The target is a protein phosphatase from Alphaproteobacteria.

Target sequence: MDPFKVFEVAIGPGLLGMSRLPGLEGNFLTDIEVILDWNPTTIISLTEKKEMKVLGSRNFISNVTNEKISWLHFPIKDFGIVEKQQEVFWELISKNIRQQIDGGGRILIHCRGGCGRTGMIVLRVMIEFGEDPDKALKRLRKIRPCAVETKPQETWARSFCASEIEK

Starting nanobody, numbered sequentially along its chain: EVQLVESGGGVVQPGGSLRLSCAASGFTLSRVDMSWVRQAPGKGPEWVSWIIGLGGQTFYADSVKGRFTISRDNSKNTLYLQMNSLRPEDTALYYCATDASVDPDEDSSSQGTLVTVSS

Here is the predicted structure of the unmutated complex.
Amino acid sequence: MDPFKVFEVAIGPGLLGMSRLPGLEGNFLTDIEVILDWNPTTIISLTEKKEMKVLGSRNFISNVTNEKISWLHFPIKDFGIVEKQQEVFWELISKNIRQQIDGGGRILIHCRGGCGRTGMIVLRVMIEFGEDPDKALKRLRKIRPCAVETKPQETWARSFCASEIEK
Amino acid sequence: EVQLVESGGGVVQPGGSLRLSCAASGFTLSRVDMSWVRQAPGKGPEWVSWIIGLGGQTFYADSVKGRFTISRDNSKNTLYLQMNSLRPEDTALYYCATDASVDPDEDSSSQGTLVTVSS
């Protein structure tokens, strides 16, 4: 198993970080320290609540929000995409992400493995910021080779239309 | 250590108003996206309203738009749901949650607060 680390993707004036679920292998406090040392302004958890039950009595939210870090929980089914009923939440979340990035923010995004769901969301943000989709995926996979685990995830990330943002 | 405690429910006539409270402890509420969810007897959970932590943007289910208002008081670490023009179909157990959506298979750790709208 590779060491826990944050994979960094530069976007505009800000940074996205990618990681797996901290504490998945019983090292919660150590993994959280790696995230905190990366100095995020926001952490976005894509894991479902049932996936986070493996952390037992440790609570992710109190360990990060009391460090002046915002926590956003946007659960996505493992190996899944943003579903139709979630698209309205995504529209607001992506606007929030863009505002933070434009301000030089550092956003940590994780799922269980830090590959599929995390890769999908990071790829979508890269494209929303104007990067060519093919170049974005190549760059992302150079940083995190496992990024975007399924074809539906790739398709969802690529389905962005620029006119949806400029409004 | 993380706790969410709902209050403010009760019995009210159609057209009435209630304000629900969700007191948070163990974390800083203004740094977390929060939602209100309701569950009518014998039915699955239904998302009602959502507020994003950073920036404070809000969103509402179509069934409650214009009648319900989500808000928070950061000094009290408390989330609110102002419910106006209540209808019998608003009868449900209401609870707050710390996510952007409701998975029908996920449970809240809180007890919720019961709202009954009946003449």
């Amino acid at each position: 198993m590779d060491p826990f680390k944050v994979f960094e993707v530069a976007i505009g004036p800000g940074l996205l970080g990618m990681s797996r679920l901290p504490g998945l292998e019983g090292n919660f406090l150590t993994d959280i320290e790696v995230i905190l040392d990366w100095n995020p302004t926001t952490i976005i958890s894509l894991t479902e609540k049932k996936e986070m039950k493996v952390l037992g009595s440790r609570n992710f939210i109190s360990n990060v929000t009391n460090e002046k870090i915002s926590w956003l929980h946007f659960p996505i089914k493992d190996f899944g995409i943003v579903e139709k009923q979630q698209e309205v939440f995504w529209e607001l979340i992506s606007k929030n992400i863009r505002q933070q990035i434009d301000g030089g923010g550092r956003i940590l995004i994780h799922c269980r493995g830090g590959c599929g769901r995390t890769g999908m969301i990071v790829l979508r943000v890269m494209i929303e910021f104007g990067e060519d989709p093919d170049k974005a995926l190549k760059r992302l996979r150079k940083i995190r080779p496992c990024a975007v685990e399924t074809k539906p995830q790739e398709t969802w990330a690529r389905s962005f239309c620029a006119s949806e943002i400029e409004k | 250590e993380v706790q969410l405690v709902e209050s403010g429910g009760g019995v009210v006539q159609p057209g009435g108003s209630l304000r629900l409270s969700c007191a948070a402890s163990g974390f800083t509420l203004s740094r977390v996206d929060m939602s209100w969810v309701r569950q009518a007897p014998g039915k699955g959970p239904e998302w009602v309203s959502w507020i994003i932590g950073l920036g404070g943007q809000t969103f509402y289910a179509d069934s409650v738009k214009g009648r319900f208002t989500i808000s928070r008081d950061n000094s009290k670490n408390t989330l609110y749901l102002q419910m106006n023009s209540l209808r019998p179909e608003d009868t449900a157990l209401y609870y707050c949650a710390t996510d952007a959506s409701v998975d029908p298979d996920e449970d809240s750790s809180s007890q919720g607060t019961l709202v009954t709208v009946s003449s």

Every structure and outcome described here is a computed prediction, not a measurement.

Q: What does A100H do in the binder's third variable loop, CDR3?

A: The design ranks worse than the start, which remains the running best. Histidine adds packing against target F74 and F89 and still hydrogen-bonds to target H73, but alanine's backbone-to-backbone bond there is gone. Binder D33 also loses its bond to H73, suggesting that the ring disturbs the fit along this target strand.

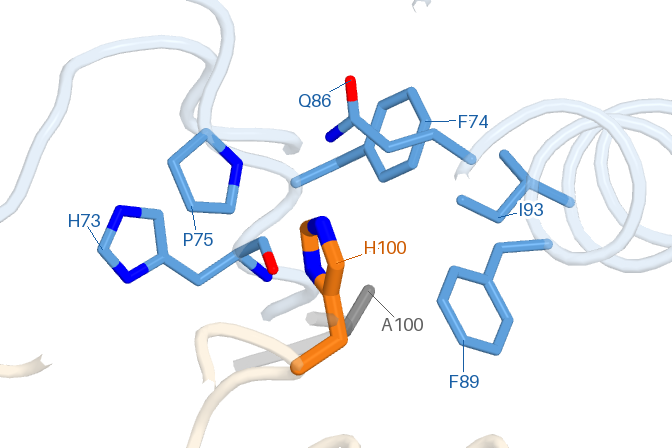
A100H is shown with the old side chain gray, the new one orange, and target residues including H73, F74 and F89 blue. Throughout, dashed lines are the polar contacts of just the one model drawn; some don't hold up in repeat predictions, and the text doesn't count them.

Q: How does the design fare with W50I, at the base of CDR2?

A: It takes a large predicted loss. Tryptophan lies against F89, L92 and I93 on a target helix, whereas the isoleucine design cannot be placed reliably. This hydrophobic patch probably needs the broad ring to cover it.

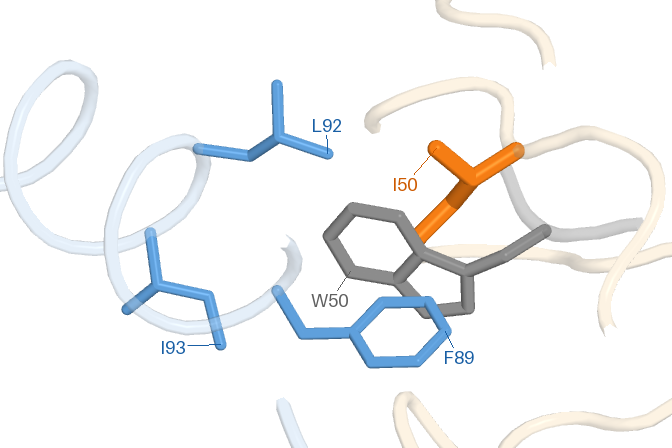
W50I is shown with target F89, L92 and I93.

Q: What follows from R31I in CDR1?

A: The modelled interaction gets much weaker. Isoleucine keeps the backbone pairing with target W71 and most of the packing, but loses contact with target I69 and the hydrogen bond to the backbone of target K68. This loop likely favors a long side chain that can donate hydrogen bonds.

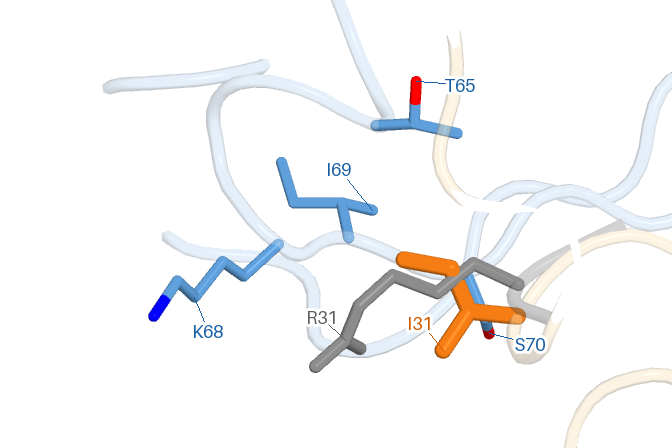
R31I appears beside target T65, K68, I69 and S70.

Q: How does D33S, further along CDR1, compare?

A: It ranks better and becomes the running best. Aspartate's bond to the backbone of target H73 gives way to a backbone-to-backbone bond with target W71. Contact with target L72 stays, and binder W50 now reaches it too. A small, neutral side chain may let the two backbones settle together.

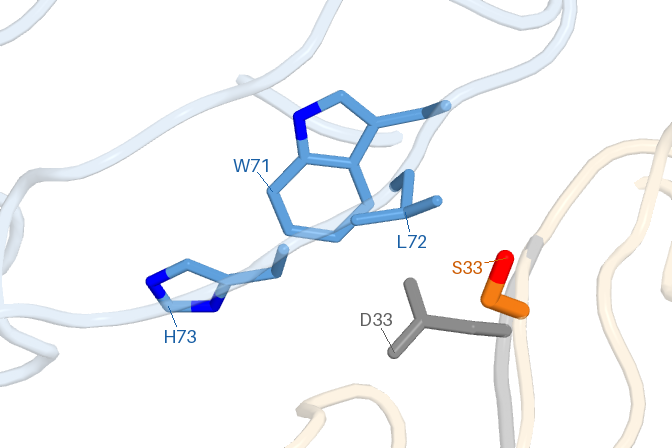
D33S is drawn with target W71, L72 and H73.

Q: With S33 in the binder, what does D103E do in CDR3?

A: The ranking hardly moves, so the change is dropped. Aspartate sits near the like charge of target E48, while glutamate bonds through its backbone to target K49. The new bond brings no evident advantage.

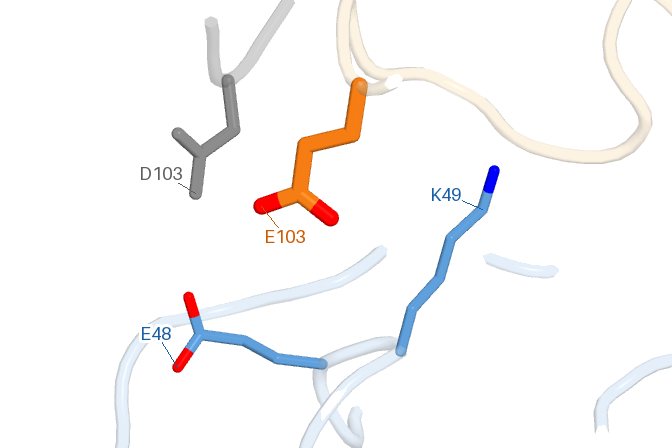
D103E is shown near target E48 and K49, with the old binder laid onto the new pose.

Q: What happens when V32I in CDR1 joins T98K and D103N, at and within CDR3?

A: This design is far inferior by the score. Binder I32 adds target I61 to valine's contact with W71, and binder K98 presses on I61, which threonine only grazes. Binder N103 removes the like-charge pairing. Meanwhile, binder V2 loses target I61, and binder S33 and W50 lose target L72. Crowding around I61 could be responsible, but no single change can be blamed.

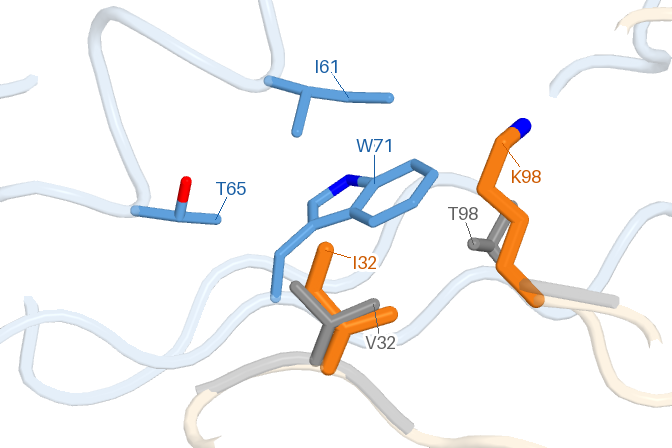
V32I and T98K appear with target I61, T65 and W71.

Q: What about V32H alone?

A: It ranks far worse. Valine rests against target W71, and with histidine no dependable binding pose emerges. A larger, polar ring may fit poorly at this hydrophobic spot.

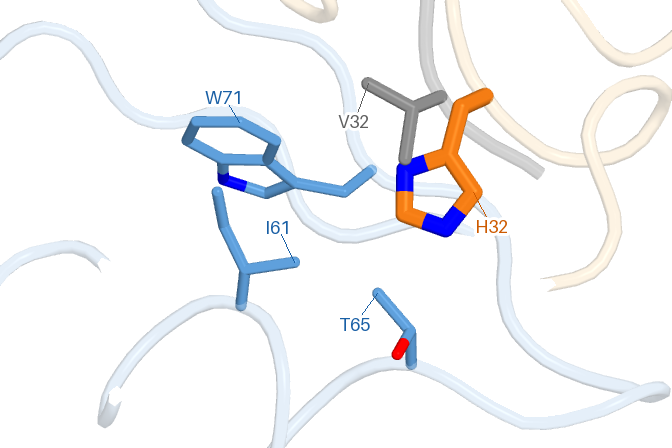
V32H is shown beside target I61, T65 and W71.

Q: Back in CDR3, what is the effect of A100L?

A: It brings a predicted gain and joins the running best. Like alanine in the current design, leucine touches target F74 and F89 and pairs with the backbone of target H73. It probably fills the space by those rings more fully, while preserving the pairing that histidine disrupts. Elsewhere, binder G26 gains a bond to target S62, and binder V32 loses contact with target W71.

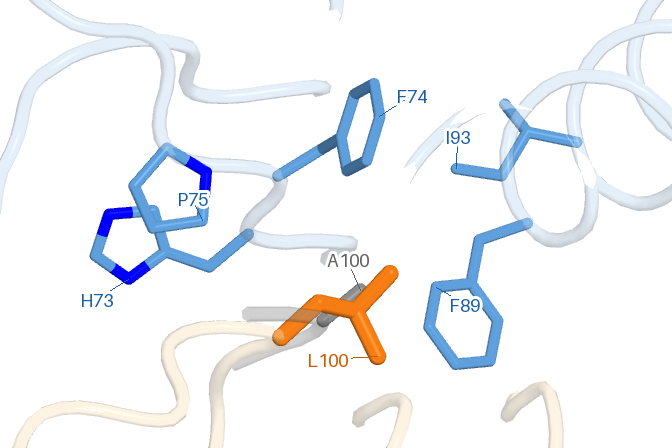
A100L is drawn among target H73, F74, P75, F89 and I93.

Q: How do F27T in CDR1 and I52L and L54I in CDR2 fare together?

A: The result is a large predicted loss. Binder T27 keeps target I61 and adds a bond to T65, and binder L52 keeps target N96. Binder position 54, however, trades its backbone bond to N96 and its packing against target Q100 for contact with target S70. Binder W50 also loses target F89, and binder Q57 its bond to target Q99. CDR2 seems to loosen from the helix, though the cause is not isolated.

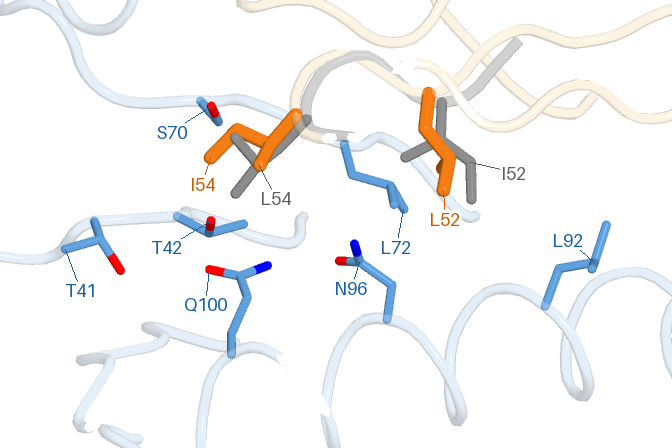
L54I and I52L appear with target residues including S70, N96 and Q100.

Q: In the same loops, what comes of T28I, G53A and L54V?

A: The modelled interaction gets stronger, and all three are carried forward. Binder I28 rests on target N66, where threonine only skims T65. Binder A53 lightly brushes target S70 and W71, while glycine has no steady contact. Binder V54 retains leucine's contacts with target N96 and Q100, although binder G26 loses its bond to target S62. Added packing may explain the gain, but the credit cannot be divided.

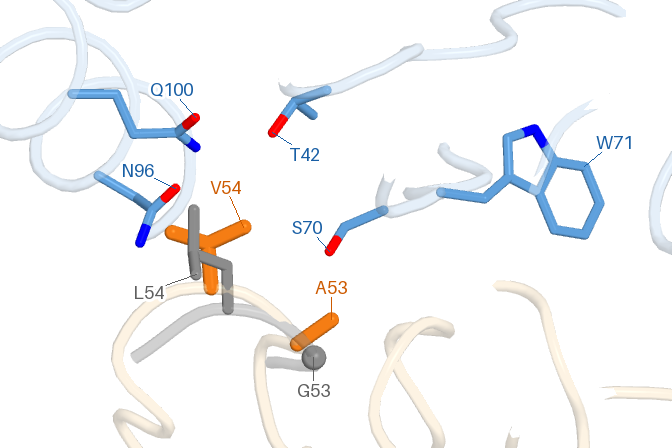
L54V and G53A are shown with target residues including S70, W71, N96 and Q100.

Q: What does S30G do in CDR1?

A: The design is about level by the score, and serine stays. Neither residue makes lasting contact with the target, which fits the result.

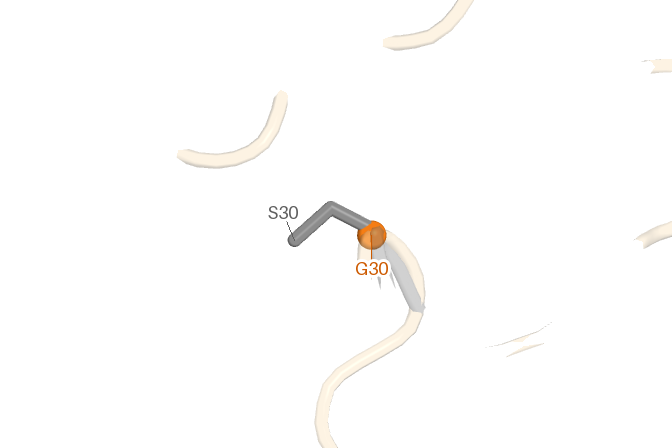
S30G is shown with no target residue close enough to draw.

Q: How does E106D in CDR3 affect the design?

A: There is no clear predicted gain or loss, so it is not kept. Glutamate only grazes target K50 and K53, while aspartate forms a salt bridge with target K49. That lysine already pairs with binder D99, so another acid may add little.

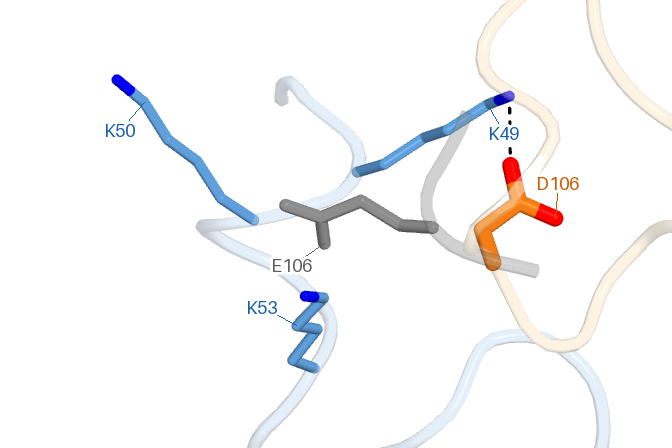
E106D appears with target K49, K50 and K53.

Q: Where does I28L in CDR1 rank?

A: It roughly ties with the running best, which stands. The contact shifts from target N66 to neighboring E67, suggesting that this loop accepts either shape.

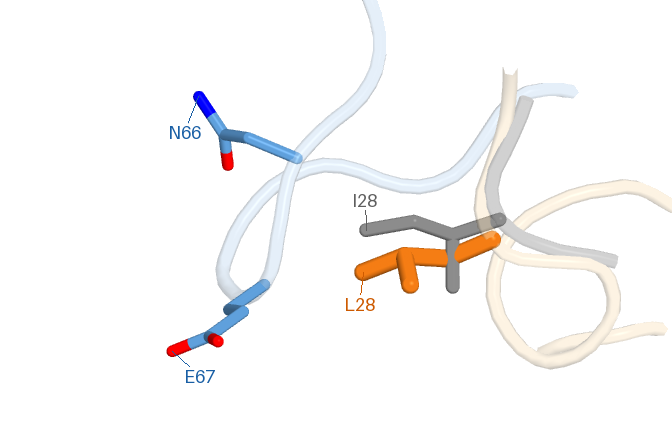
I28L is drawn beside target N66 and E67.

Q: What results from R31Y, I52W and E106D, one in each CDR?

A: The modelled interaction is essentially unchanged, and none is adopted. Like arginine, tyrosine bonds to the backbones of target E67 and W71, though its packing moves from target K68 and S70 to T65, N66 and E67. Tryptophan adds target L72 and I93 to isoleucine's L92 and N96, and aspartate reaches target K49. CDR3 gains further packing, but binder I28 loses target N66 and binder V54 its bond to N96. These effects may cancel.

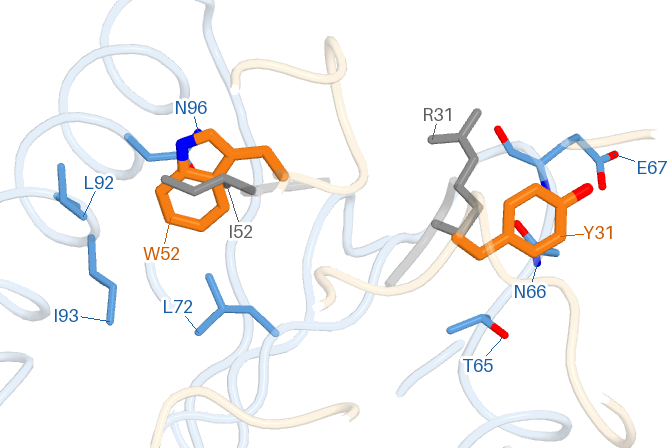
R31Y and I52W appear with target residues including N66, E67, L72, L92 and I93.

Q: What happens with I52A in CDR2?

A: The design ranks about the same, and isoleucine is retained. Its packing against target L92 and N96 shrinks to a faint touch on N96 with alanine, so those contacts appear to contribute little.

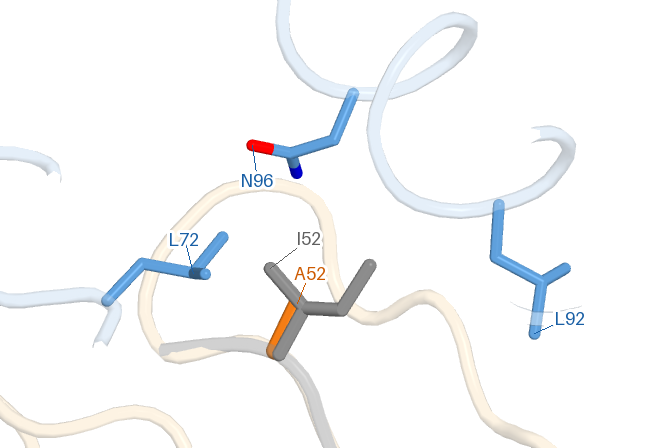
I52A is shown with target L72, L92 and N96.

Q: How does D103W in CDR3 compare?

A: By the score it is neither superior nor inferior, and the running best holds. Both side chains merely skim target K49, which probably explains why such different chemistry is tolerated.

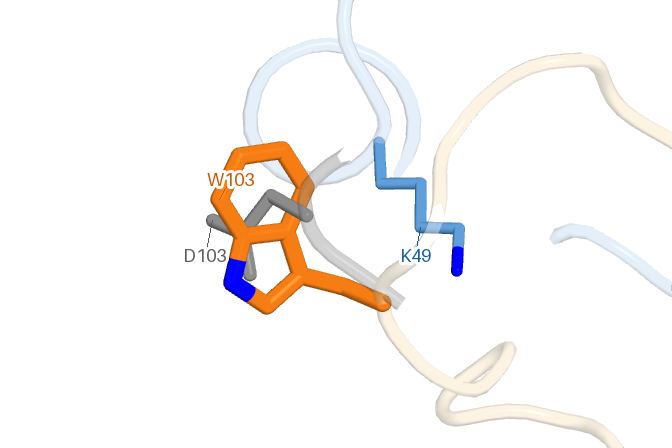
D103W is shown near target K49, with the old binder laid onto the new pose.

Q: What do S33N in CDR1 and D99N and S101D in CDR3 do together?

A: They make the modelled interaction far weaker. Binder N33 keeps serine's contacts. Binder N99 still touches target H73, but loses target P75 and the salt bridge with K49. Binder D101 packs against both, which serine scarcely reaches, and bonds to the K49 backbone without restoring the bridge. Binder L100 also loses target F74 and its pairing with H73. The missing bridge and pairing are plausible causes, though the changes are not tested separately.

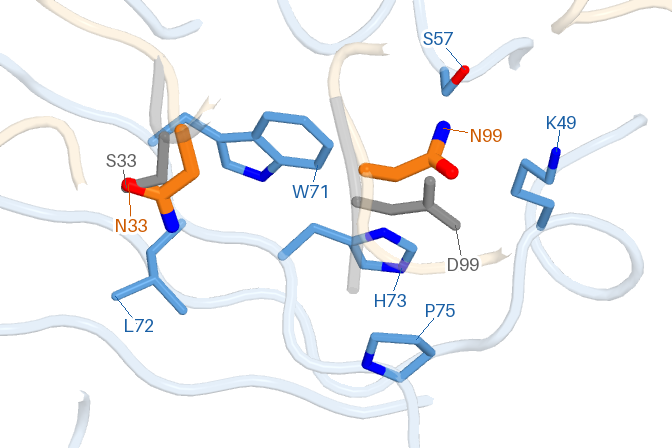
D99N and S33N appear with target residues including K49, W71, L72 and H73.

The overall best design carries T28I, D33S, G53A, L54V and A100L. It ranks far better than the start, and its interface is predicted with confidence.

Final sequence: EVQLVESGGGVVQPGGSLRLSCAASGFILSRVSMSWVRQAPGKGPEWVSWIIAVGGQTFYADSVKGRFTISRDNSKNTLYLQMNSLRPEDTALYYCATDLSVDPDEDSSSQGTLVTVSS

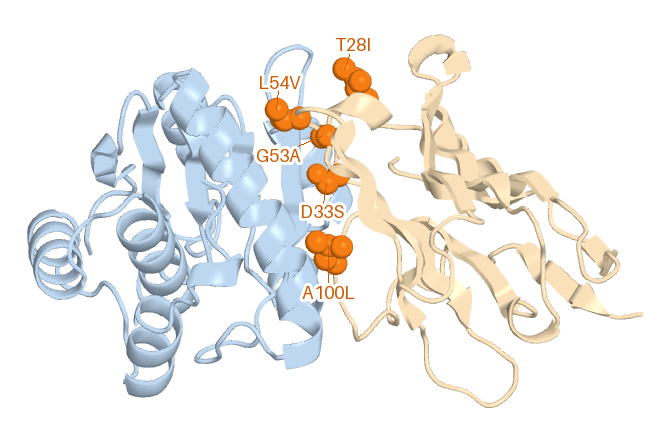
The whole final complex shows the target in pale blue, the binder in pale orange, and side chains that differ from the start as orange spheres.

The predictions favor a binder that pairs its backbone with the target strand, through binder positions 31 and 33 at target W71 and position 100 at target H73. Around this pairing, they prefer serine to aspartate at 33, valine at 32, and leucine at 100 against target F74 and F89. Position 31 appears to need a long hydrogen-bond donor, such as arginine or perhaps tyrosine.

On the target's hydrophobic helix, the predictions favor binder W50, with the untested W47 and F59 packing alongside. Combined changes also suggest keeping an acid at binder position 99 for target K49, valine or leucine at 54 for target N96 and Q100, and an aliphatic side chain at 28. Binder positions 30, 52, 103 and 106 tolerate the single changes tried.

The predictions argue against isoleucine at binder position 31 or 50, histidine at 32 or 100, and new contacts that come at the expense of the backbone pairing or the helix packing.